Editing an antibody Fv against UPF0235 protein FGU64_12710

The target, UPF0235 protein FGU64_12710: MSGPVRPRDDGIDVFVRLTPKSSIDALEGVAEAADGSTHLKARVRAVPEKGAANAALEKLLAKVLGVPLSTVNVVAGGTSRLKTIRITGDAATLAHAVGRLTLG

The starting antibody Fv: VH: QVQLVQSGAEVKKPGSSVKVSCKASGYSITNYVMSWVRQAPGQGLEYLGYIILLIGFRNYNDKFKGRVTITADKSTSTAYMELSSLRSEDTAVYYCARLNIGIDEKGSDVWGQGTMVTVSS VL: DVVMTQSPLSLPVTLGQPASISCRSSQSLVNQQGINFLYWFQQRPGQSPRRLIYKASNRDSGVPDRFSGSGSGTDFTLKISRVEAEDVGVYYCMQGFQASTTFGQGTKLEIK

Structure prediction before any mutation:
């Protein structure tokens, strides 16, 4: 039951596997981790140094969801490929929007 | 042809539960929002909730808090709505619908044919 | 919850004449990108509902061009330029801005 989006009172948490140093900035759908949990896949051009990849991921998500950059923050998984991104706003609206980005 | 086909009419007693099925064909239920809406006789439309199977997200109308459960089975392409602790005012036609109510537009809506649930003693 | 209020609730119209239905929301339905999450549905007698208008003003495929939607924020209007017999039914506005999606009360359109 653990999906890539977790509702909160003030927004959502999104679980993302990030591939840095890629040729593109893009979301690439939903995948399952070894522990059975699921996450979004994302790629960014930015290198994985000094928070550059995290900042690029924040910008990518803000752009594709149409939300202010300030509402999108990496809150866990700093140097890990598996990130938790907190997005502030109406949780159901945000979850719906994430769903549409991963739907065909 | 995209189609939603619902289970048949049910007559229930107060205090019991009903589970309505909604079989989708012609598209993948994983990739869309599946919504449930009801309409009591002579009344307007009332939203119950929805499921987005791809991300494991469900949302319910607070009015039905604790009484509505919405699920889906990808392998059978079927969504379900269960309403517990039935009361006479729950007598209504229950619809499933593929509704596109997010940021990305388009795609026509698709509605099931409706399932009459009658709650009487 | 966002309360959706329609006016009028009953709308008798002469064939060939225009009709206009108002929908007001208790909260703004427009996001930062200017998208209004307001939808219009038609329910003909004995049928399931069908969507006519999405995002306040966009007509769905197969919907006759005599139907149009307008408005922004909290005030929205559905217009039918020339009512036909097949337009008899109940019309609902619906907000999709909050996940606890809500419908207006419905407007019953009848031919005089």
């Amino acid at each position: 039951m653990s999906g890539p989006v977790r509702p909160r009172d003030d927004g959502i948490d999104v679980f993302v596997r990030l591939t840095p140093k890629s040729s593109i900035d893009a979301l690439e759908g939903v995948a399952e981790a070894a522990d059975g949990s699921t996450h979004l896949k994302a790629r960014v051009r930015a290198v994985p140094e000094k928070g550059a990849a995290n900042a690029a991921l924040e910008k990518l998500l803000a752009k594709v969801l149409g939300v202010p950059l300030s509402t999108v923050n990496v809150v866990a998984g700093g140097t890990s490929r598996l990130k938790t991104i907190r997005i502030t706003g109406d949780a159901a609206t945000l979850a719906h929007a994430v769903g549409r980005l991963t739907l065909g | 042809q995209v189609q939603l086909v619902q289970s048949g009419a049910e007559v229930k007693k107060p205090g019991s539960s009903v589970k309505v099925s909604c079989k989708a064909s012609g598209y993948s239920i994983t990739n869309y929002v599946m919504s449930w809406v009801r309409q009591a006789p002579g009344q307007g439309l009332e939203y119950l909730g929805y499921i987005i199977l791809l991300i494991g997200f469900r949302n319910y109308n607070d009015k039905f808090k604790g009484r509505v459960t919405i699920t889906a089975d990808k392998s059978t392409s079927t969504a379900y709505m269960e309403l517990s602790s039935l009361r006479s005012e729950d007598t209504a036609v229950y619809y499933c619908a593929r509704l596109n109510i997010g940021i990305d537009e388009k795609g026509s809506d698709v509605w099931g044919q409706g399932t009459m649930v009658t709650v009487s003693s | 919850d966002v309360v959706m209020t329609q006016s009028p609730l009953s709308l008798p119209v002469t064939l060939g004449q225009p009709a206009s239905i108002s929908c007001r929301s208790s909260q703004s339905l427009v996001n930062q990108q200017g998208i209004n999450f307001l939808y219009w549905f038609q329910q003909r007698p004995g049928q399931s509902p069908r969507r006519l208008i999405y995002k306040a003003s966009n007509r769905d495929s197969g919907v006759p061009d005599r139907f149009s939607g307008s408005g922004s924020g909290t005030d929205f209007t559905l217009k039918i330029s020339r009512v036909e017999a097949e337009d008899v039914g109940v019309y609902y506005c619906m907000q999709g801005f909050q996940a606890s999606t809500t419908f207006g009360q419905g407007t019953k359109l009848e031919i005089k």

The site centred on a helix near the end of the target sequence, from about Ala92 to Thr102. In the starting design, heavy-chain Ile52, Leu54, Ile55 and Phe57 of the CDR-H2 loop formed a hydrophobic patch against this helix and nearby target Pro4, Val30 and Leu103. Light-chain CDR-L3 met the start of the helix, while CDR-L1 reached target Gly66 and Pro68.

Residues are numbered sequentially along each chain, without an antibody numbering scheme. All structures and outcomes here were computed, and none was tested by experiment. Each trial edited the best design so far, called the reference, and was compared with it.

Trial 1 combined heavy-chain p.Tyr50Trp and p.Ile103Trp, which appeared to impair predicted binding. Tyr50 in CDR-H2 had grazed target Ala92 and His96, and Ile103 in CDR-H3 had grazed target Leu65 and Arg100. Two bulky indole rings may have been hard to accommodate, but the variant could not be placed reliably, so its contacts were unknown. Neither edit was kept.

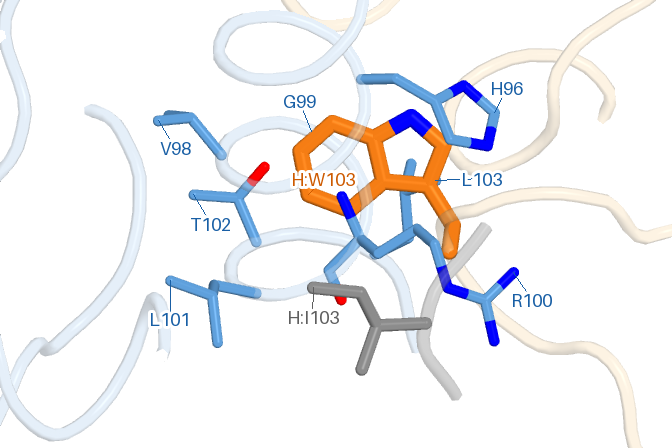
Heavy-chain p.Ile103Trp overlaid on the reference pose near target Arg100 and Leu103, with the old side chain gray, the new one orange and target residues blue. Here and below, any dashes link polar atoms that lie close in one sampled model; the discussion ignores those that don't recur across predictions.

Given heavy-chain p.Ile55Glu and p.Phe57Tyr in trial 2, the model expected diminished binding. Ile55 had rested against target Pro4 and Gly99, and Phe57 against target Ala92 and Ala95. No dependable pose emerged. A carboxylate and a hydroxyl plausibly suited this nonpolar surface poorly, since burying polar groups is costly without partners to replace water.

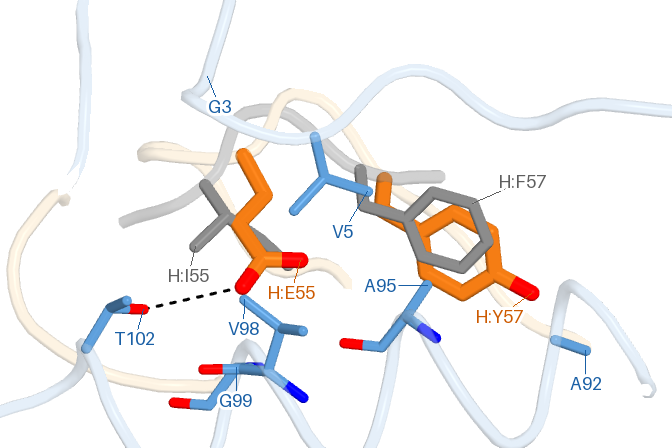
Heavy-chain p.Ile55Glu and p.Phe57Tyr with target Ala92, Ala95 and Gly99.

In trial 3, the binder carrying heavy-chain p.Asn31Tyr, p.Phe57Met and p.Gly102Phe was predicted to grip less tightly. Asn31 had brushed target Leu103 and Gly104, and Gly102 had brushed target Arg100. Both gained large rings, while the ring covering target Ala92 and Ala95 became a flexible chain. With the new pose uncertain, no single edit could be blamed.

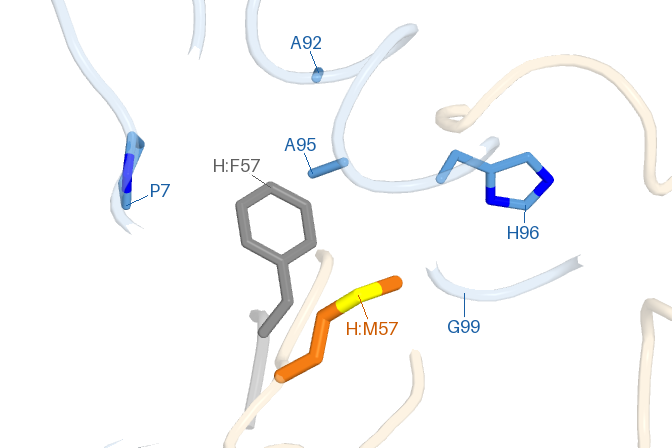
Heavy-chain p.Phe57Met with target Ala92, Ala95 and His96.

For heavy-chain p.Tyr50Thr and p.Ile55Tyr in trial 4, the model expected binding to fall. The first removed a ring beside target His96, and the second put one where isoleucine had fitted against target Pro4 and Gly99. Either change of shape could have disturbed the fit, though there was no trustworthy complex to show it.

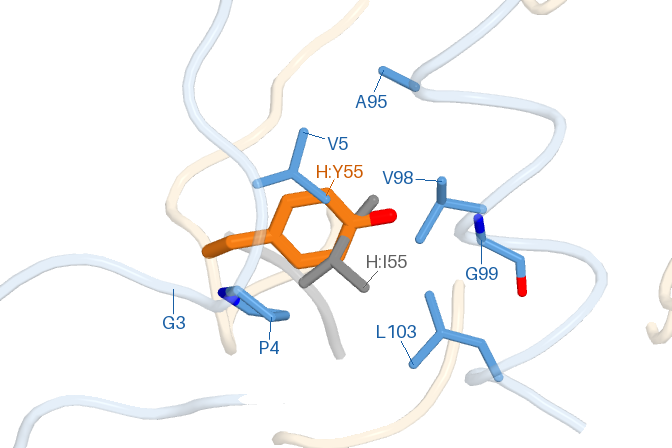
Heavy-chain p.Ile55Tyr with target Pro4, Val5, Val98 and Gly99.

Heavy-chain p.Ile52Val and p.Ile103Met, in trial 5, appeared to weaken modelled binding. Ile52 had lain against target Gly99, and Ile103 had only skimmed target Leu65 and Arg100. Glycine has no side chain to meet a partner halfway, so the shorter valine may have fallen out of reach. The pose was unresolved, however, and the methionine might also have contributed.

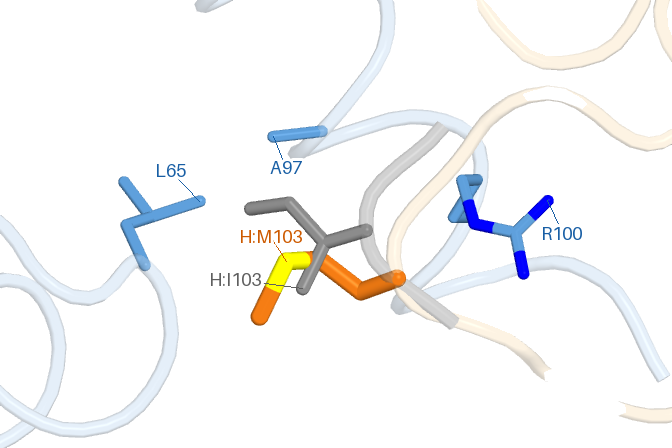
Heavy-chain p.Ile103Met overlaid on the reference pose near target Leu65 and Arg100.

Given heavy-chain p.Ile55Asn and light-chain p.Gln33Ser in trial 6, binding was expected to be reduced. Asparagine put a polar amide where isoleucine had met target Pro4 and Gly99, and serine shortened a side chain that had reached target Gly66. The new contacts could not be established. All three replacements of heavy-chain Ile55 had now fared worse, though each came with another edit.

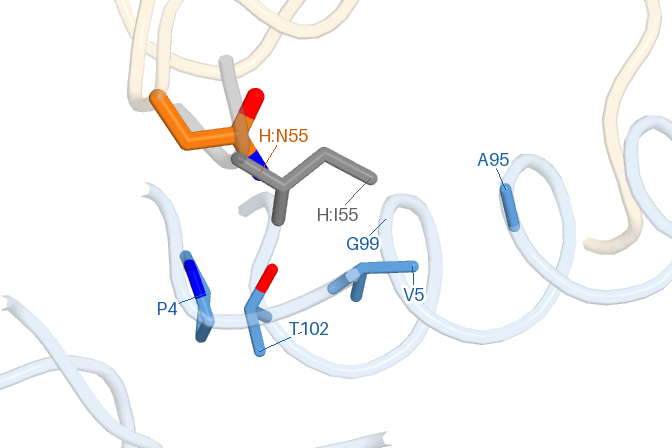
Heavy-chain p.Ile55Asn overlaid on the reference pose near target Pro4, Val5 and Gly99.

In trial 7, the heavy-chain p.Thr30Ser and p.Ile103Asp form was predicted to grip about as tightly as the reference. Thr30 had made glancing contact with target Leu103, and Ile103 with target Leu65 and Arg100. Neither replacement touched the target consistently, while light-chain Gln33 picked up packing against target Lys63. Little seemed to have been lost or gained, and the reference stayed.

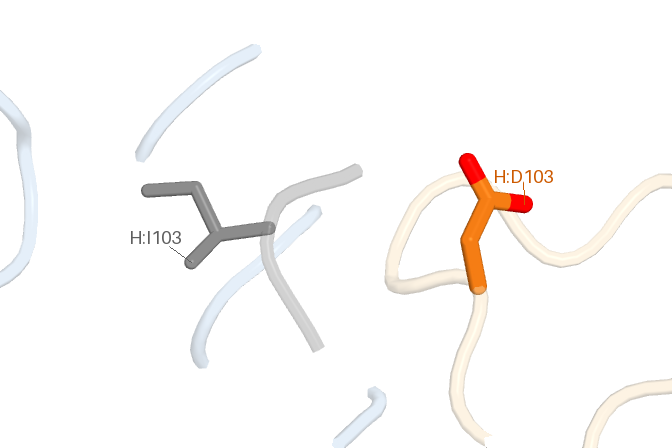
Heavy-chain p.Ile103Asp, with the old binder overlaid on the new pose and no target residue close enough to draw.

For heavy-chain p.Leu54Arg and light-chain p.Ala99Leu in trial 8, the model expected binding to drop. Leu54 had nestled among target Val30, Thr102 and Leu103, a largely hydrophobic setting that would probably disfavor a charge. Light-chain Ala99 had sat against target Ala92, where leucine may have lacked room. Without a reliable pose, both explanations remained inferences.

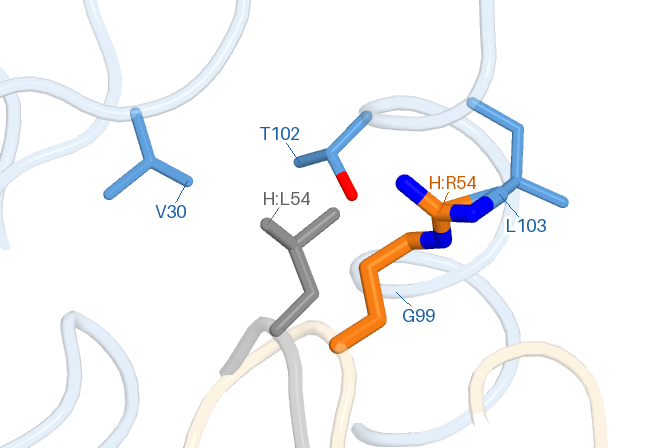
Heavy-chain p.Leu54Arg with target Val30, Thr102 and Leu103.

Trial 9 brought heavy-chain p.Tyr50Met, p.Phe57Leu and p.Gly102Trp, which appeared to impair computed binding. They removed two aromatic rings near target Ala92, Ala95 and His96 and replaced a flexible glycine near target Arg100. The model found no convincing arrangement. Hydrophobicity alone may not have substituted for the rings' flat shape, or the tryptophan may have distorted CDR-H3.

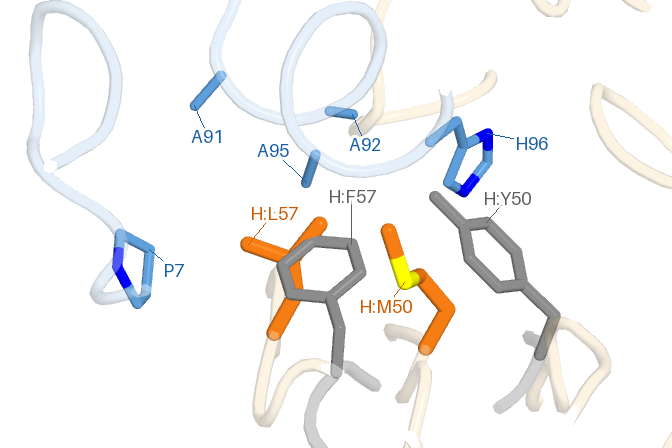
Heavy-chain p.Phe57Leu and p.Tyr50Met with target Ala92, Ala95 and His96.

Given heavy-chain p.Ile52Pro alone in trial 10, the model expected weaker binding. Ile52 had packed against target Gly99, whereas the proline variant had no secure placement. Proline reaches less far, restricts the backbone and lacks an amide hydrogen, so it may have cost both the contact and the shape of CDR-H2.

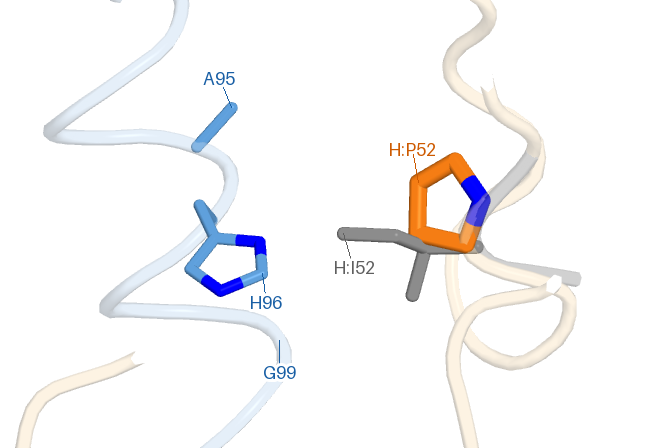
Heavy-chain p.Ile52Pro overlaid on the reference pose near target Ala95, His96 and Gly99.

In trial 11, the form with heavy-chain p.Asn31Met and p.Gly102Thr plus light-chain p.Phe97Thr was predicted to hold the target less tightly. The heavy-chain positions had made only faint contacts, with target Leu103, Gly104 and Arg100. Light-chain Phe97 had hydrogen-bonded through its backbone to target Thr93. Threonine could make that bond in principle, and the pose was uncertain, so the contacts did not explain the loss.

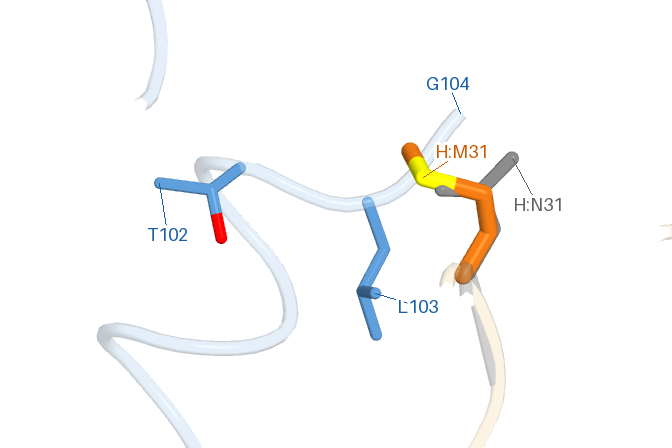
Heavy-chain p.Asn31Met overlaid on the reference pose near target Leu103 and Gly104.

For light-chain p.Ala99Gly in trial 12, binding was expected to fall. Alanine had packed against target Ala92, and the glycine variant could not be positioned with confidence. Removing one methyl group was enough, perhaps because it filled a small space against the helix, or because glycine made CDR-L3 too mobile.

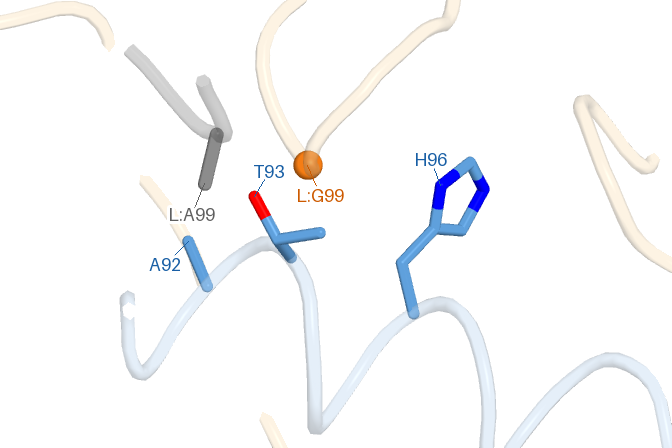
Light-chain p.Ala99Gly with target Ala92, Thr93 and His96.

Light-chain p.Val30Leu, in trial 13, appeared to have essentially no effect on predicted binding. Neither residue at this CDR-L1 position made a lasting target contact, consistent with a mild exchange of hydrophobic side chains outside the contact surface. The starting design remained the reference.

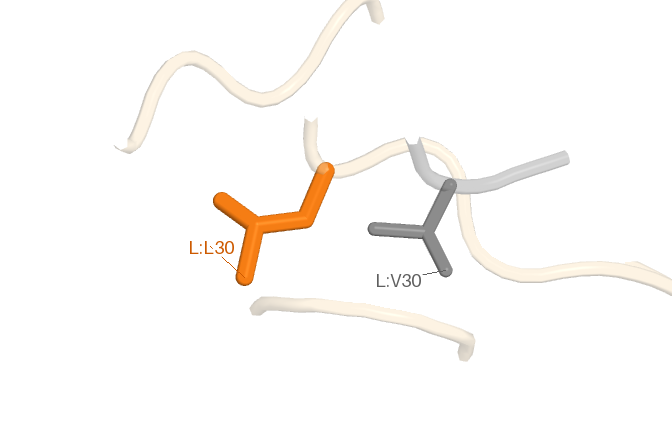
Light-chain p.Val30Leu, with no target residue near enough to draw.

Given heavy-chain p.Asn100Gln in trial 14, the model expected improved binding, and the variant became the reference. Neither amide contacted the target steadily, but other residues changed partners. Heavy-chain Ile101 now packed against target Leu103, heavy-chain Ile103 formed a backbone-to-backbone hydrogen bond with target Arg100, and the backbone of light-chain Phe97 bonded to that same arginine. Packing was lost between heavy-chain Ile55 and target Gly99, and between light-chain Gln32 and target Pro68. The extra methylene probably acted indirectly, by adjusting how CDR-H3 sat.

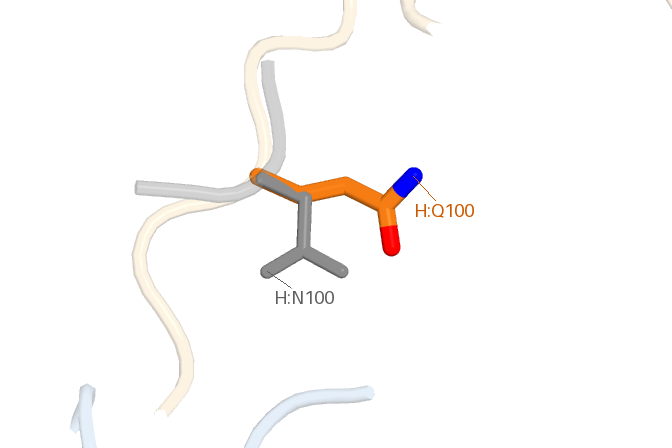
Heavy-chain p.Asn100Gln, with the old binder overlaid on the new pose and no target residue within drawing range.

In trial 15, the binder with heavy-chain p.Tyr50Leu and p.Ile52Pro plus light-chain p.Gln98Ala was predicted to grip far less tightly, and was set aside. In the new reference, Tyr50 had both packed against and hydrogen-bonded to target His96, Ile52 had leaned on target Leu103, and Gln98 had grazed target Thr93 and His96. No firm pose emerged, but leucine has no hydroxyl to offer, and the proline had already been unfavorable alone.

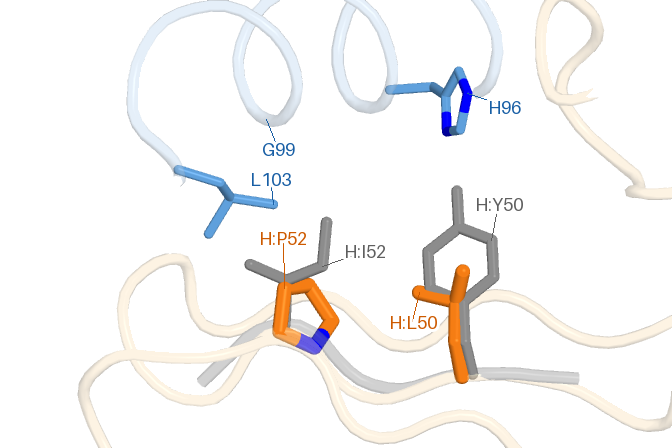
Heavy-chain p.Tyr50Leu and p.Ile52Pro overlaid on the reference pose near target His96, Gly99 and Leu103.

For heavy-chain p.Tyr32Ser, p.Val33Leu and p.Asp104Asn in trial 16, the model expected binding to rise sharply, and all three were carried forward. The local changes were modest. Both CDR-H1 positions still brushed target Leu103, Leu33 also just reached target His96, and Asn104 lacked the aspartate's faint contact with target Gly104. Elsewhere, heavy-chain Ile55 gained packing against target Val98, heavy-chain Glu105 against target Leu103, and the backbone of light-chain Gln98 hydrogen-bonded to target His96. The gain may have come from a better overall seating, and could not be assigned to one edit.

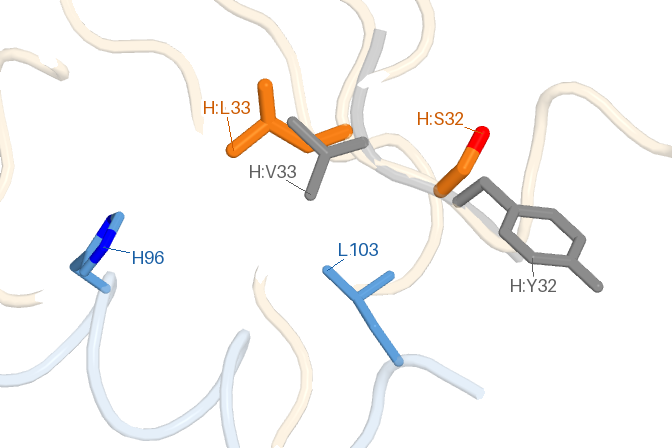
Heavy-chain p.Val33Leu and p.Tyr32Ser with target His96 and Leu103.

Trial 17 joined heavy-chain p.Ser32Asp with light-chain p.Phe37Leu and p.Ala99Val, which appeared to impair predicted binding severely. Ser32 had lain at the edge of target Leu103, Phe37 against target Arg100, and Ala99 against target Ala92 and His96. The variant's contacts were unresolved. A new charge, the loss of a ring suited to lying against arginine, or a branched side chain in a tight space could each have mattered. None was kept.

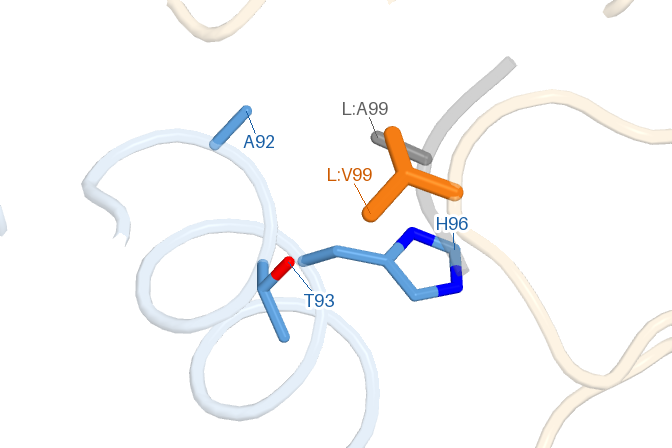
Light-chain p.Ala99Val with target Ala92, Thr93 and His96.

Given heavy-chain p.Glu105Ser and light-chain p.Thr101Leu in trial 18, the model expected stronger binding, and both were kept. Serine only skimmed target Leu103 and Gly104, where glutamate had packed, and leucine touched target His96 as lightly as threonine had. Heavy-chain Leu33 and Ile103 gained packing against target Leu103 and Leu101, respectively, and light-chain Gln32 hydrogen-bonded to the backbone of target Lys63. Meanwhile, heavy-chain Leu54 lost its packing against target Leu103, and light-chain Gln98 its bond to target His96. The benefit again seemed indirect.

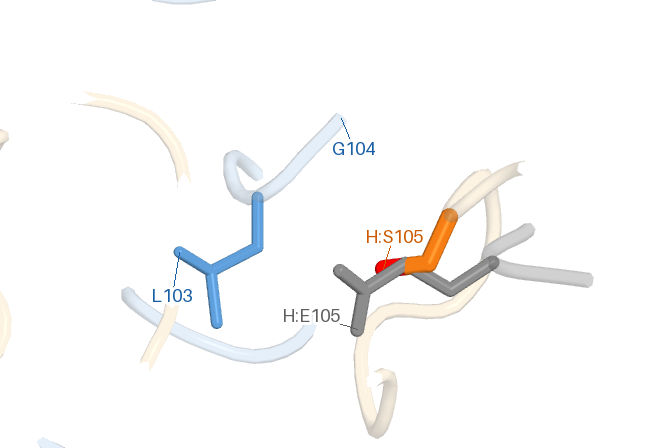
Heavy-chain p.Glu105Ser with target Leu103 and Gly104.

The trial 18 design was the best overall, with predicted binding far better than the start. It carried heavy-chain p.Tyr32Ser, p.Val33Leu, p.Asn100Gln, p.Asp104Asn and p.Glu105Ser, together with light-chain p.Thr101Leu.

Its sequence: VH: QVQLVQSGAEVKKPGSSVKVSCKASGYSITNSLMSWVRQAPGQGLEYLGYIILLIGFRNYNDKFKGRVTITADKSTSTAYMELSSLRSEDTAVYYCARLQIGINSKGSDVWGQGTMVTVSS VL: DVVMTQSPLSLPVTLGQPASISCRSSQSLVNQQGINFLYWFQQRPGQSPRRLIYKASNRDSGVPDRFSGSGSGTDFTLKISRVEAEDVGVYYCMQGFQASLTFGQGTKLEIK

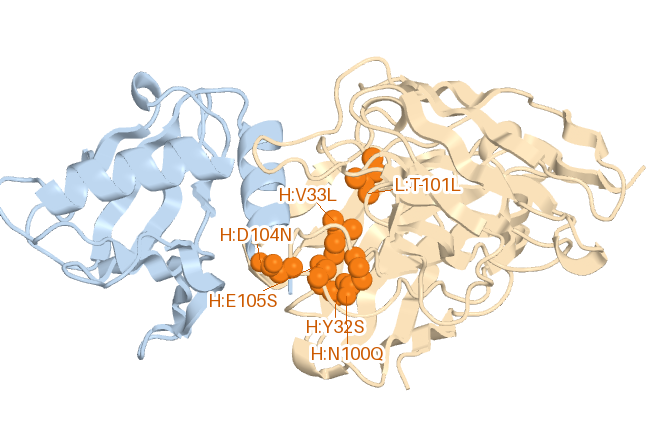
The whole final complex, with the target pale blue, the binder pale orange and side chains that differ from the start as orange spheres.

The predictions favored a hydrophobic CDR-H2 along the target helix and its surroundings. On the heavy chain, that meant aromatic Phe57 over target Ala92 and Ala95, aliphatic Ile55 against target Pro4, Val5 and Val98, Leu54 against target Val30 and Thr102, and Ile52 and Leu33, the latter from CDR-H1, against target Leu103.

Target His96 and Arg100 were each best met by a ring and hydrogen bonds. The histidine paired with heavy-chain Tyr50 and the backbone of light-chain Gly96, with small light-chain Ala99 alongside. The arginine lay against light-chain Phe37 and Phe97 and bonded to the backbones of light-chain Phe97 and heavy-chain Ile103. Light-chain Gln32 added a polar link to target Lys63.

The predictions disfavored proline at heavy-chain 52 and glycine at light-chain 99. Less certainly, because those edits came in groups, they disfavored polar or charged residues in the hydrophobic patch, loss of the contacting rings, and added bulk at heavy-chain 102 or light-chain 99. They favored keeping that core intact while adjusting residues around it, chiefly in CDR-H1 and CDR-H3.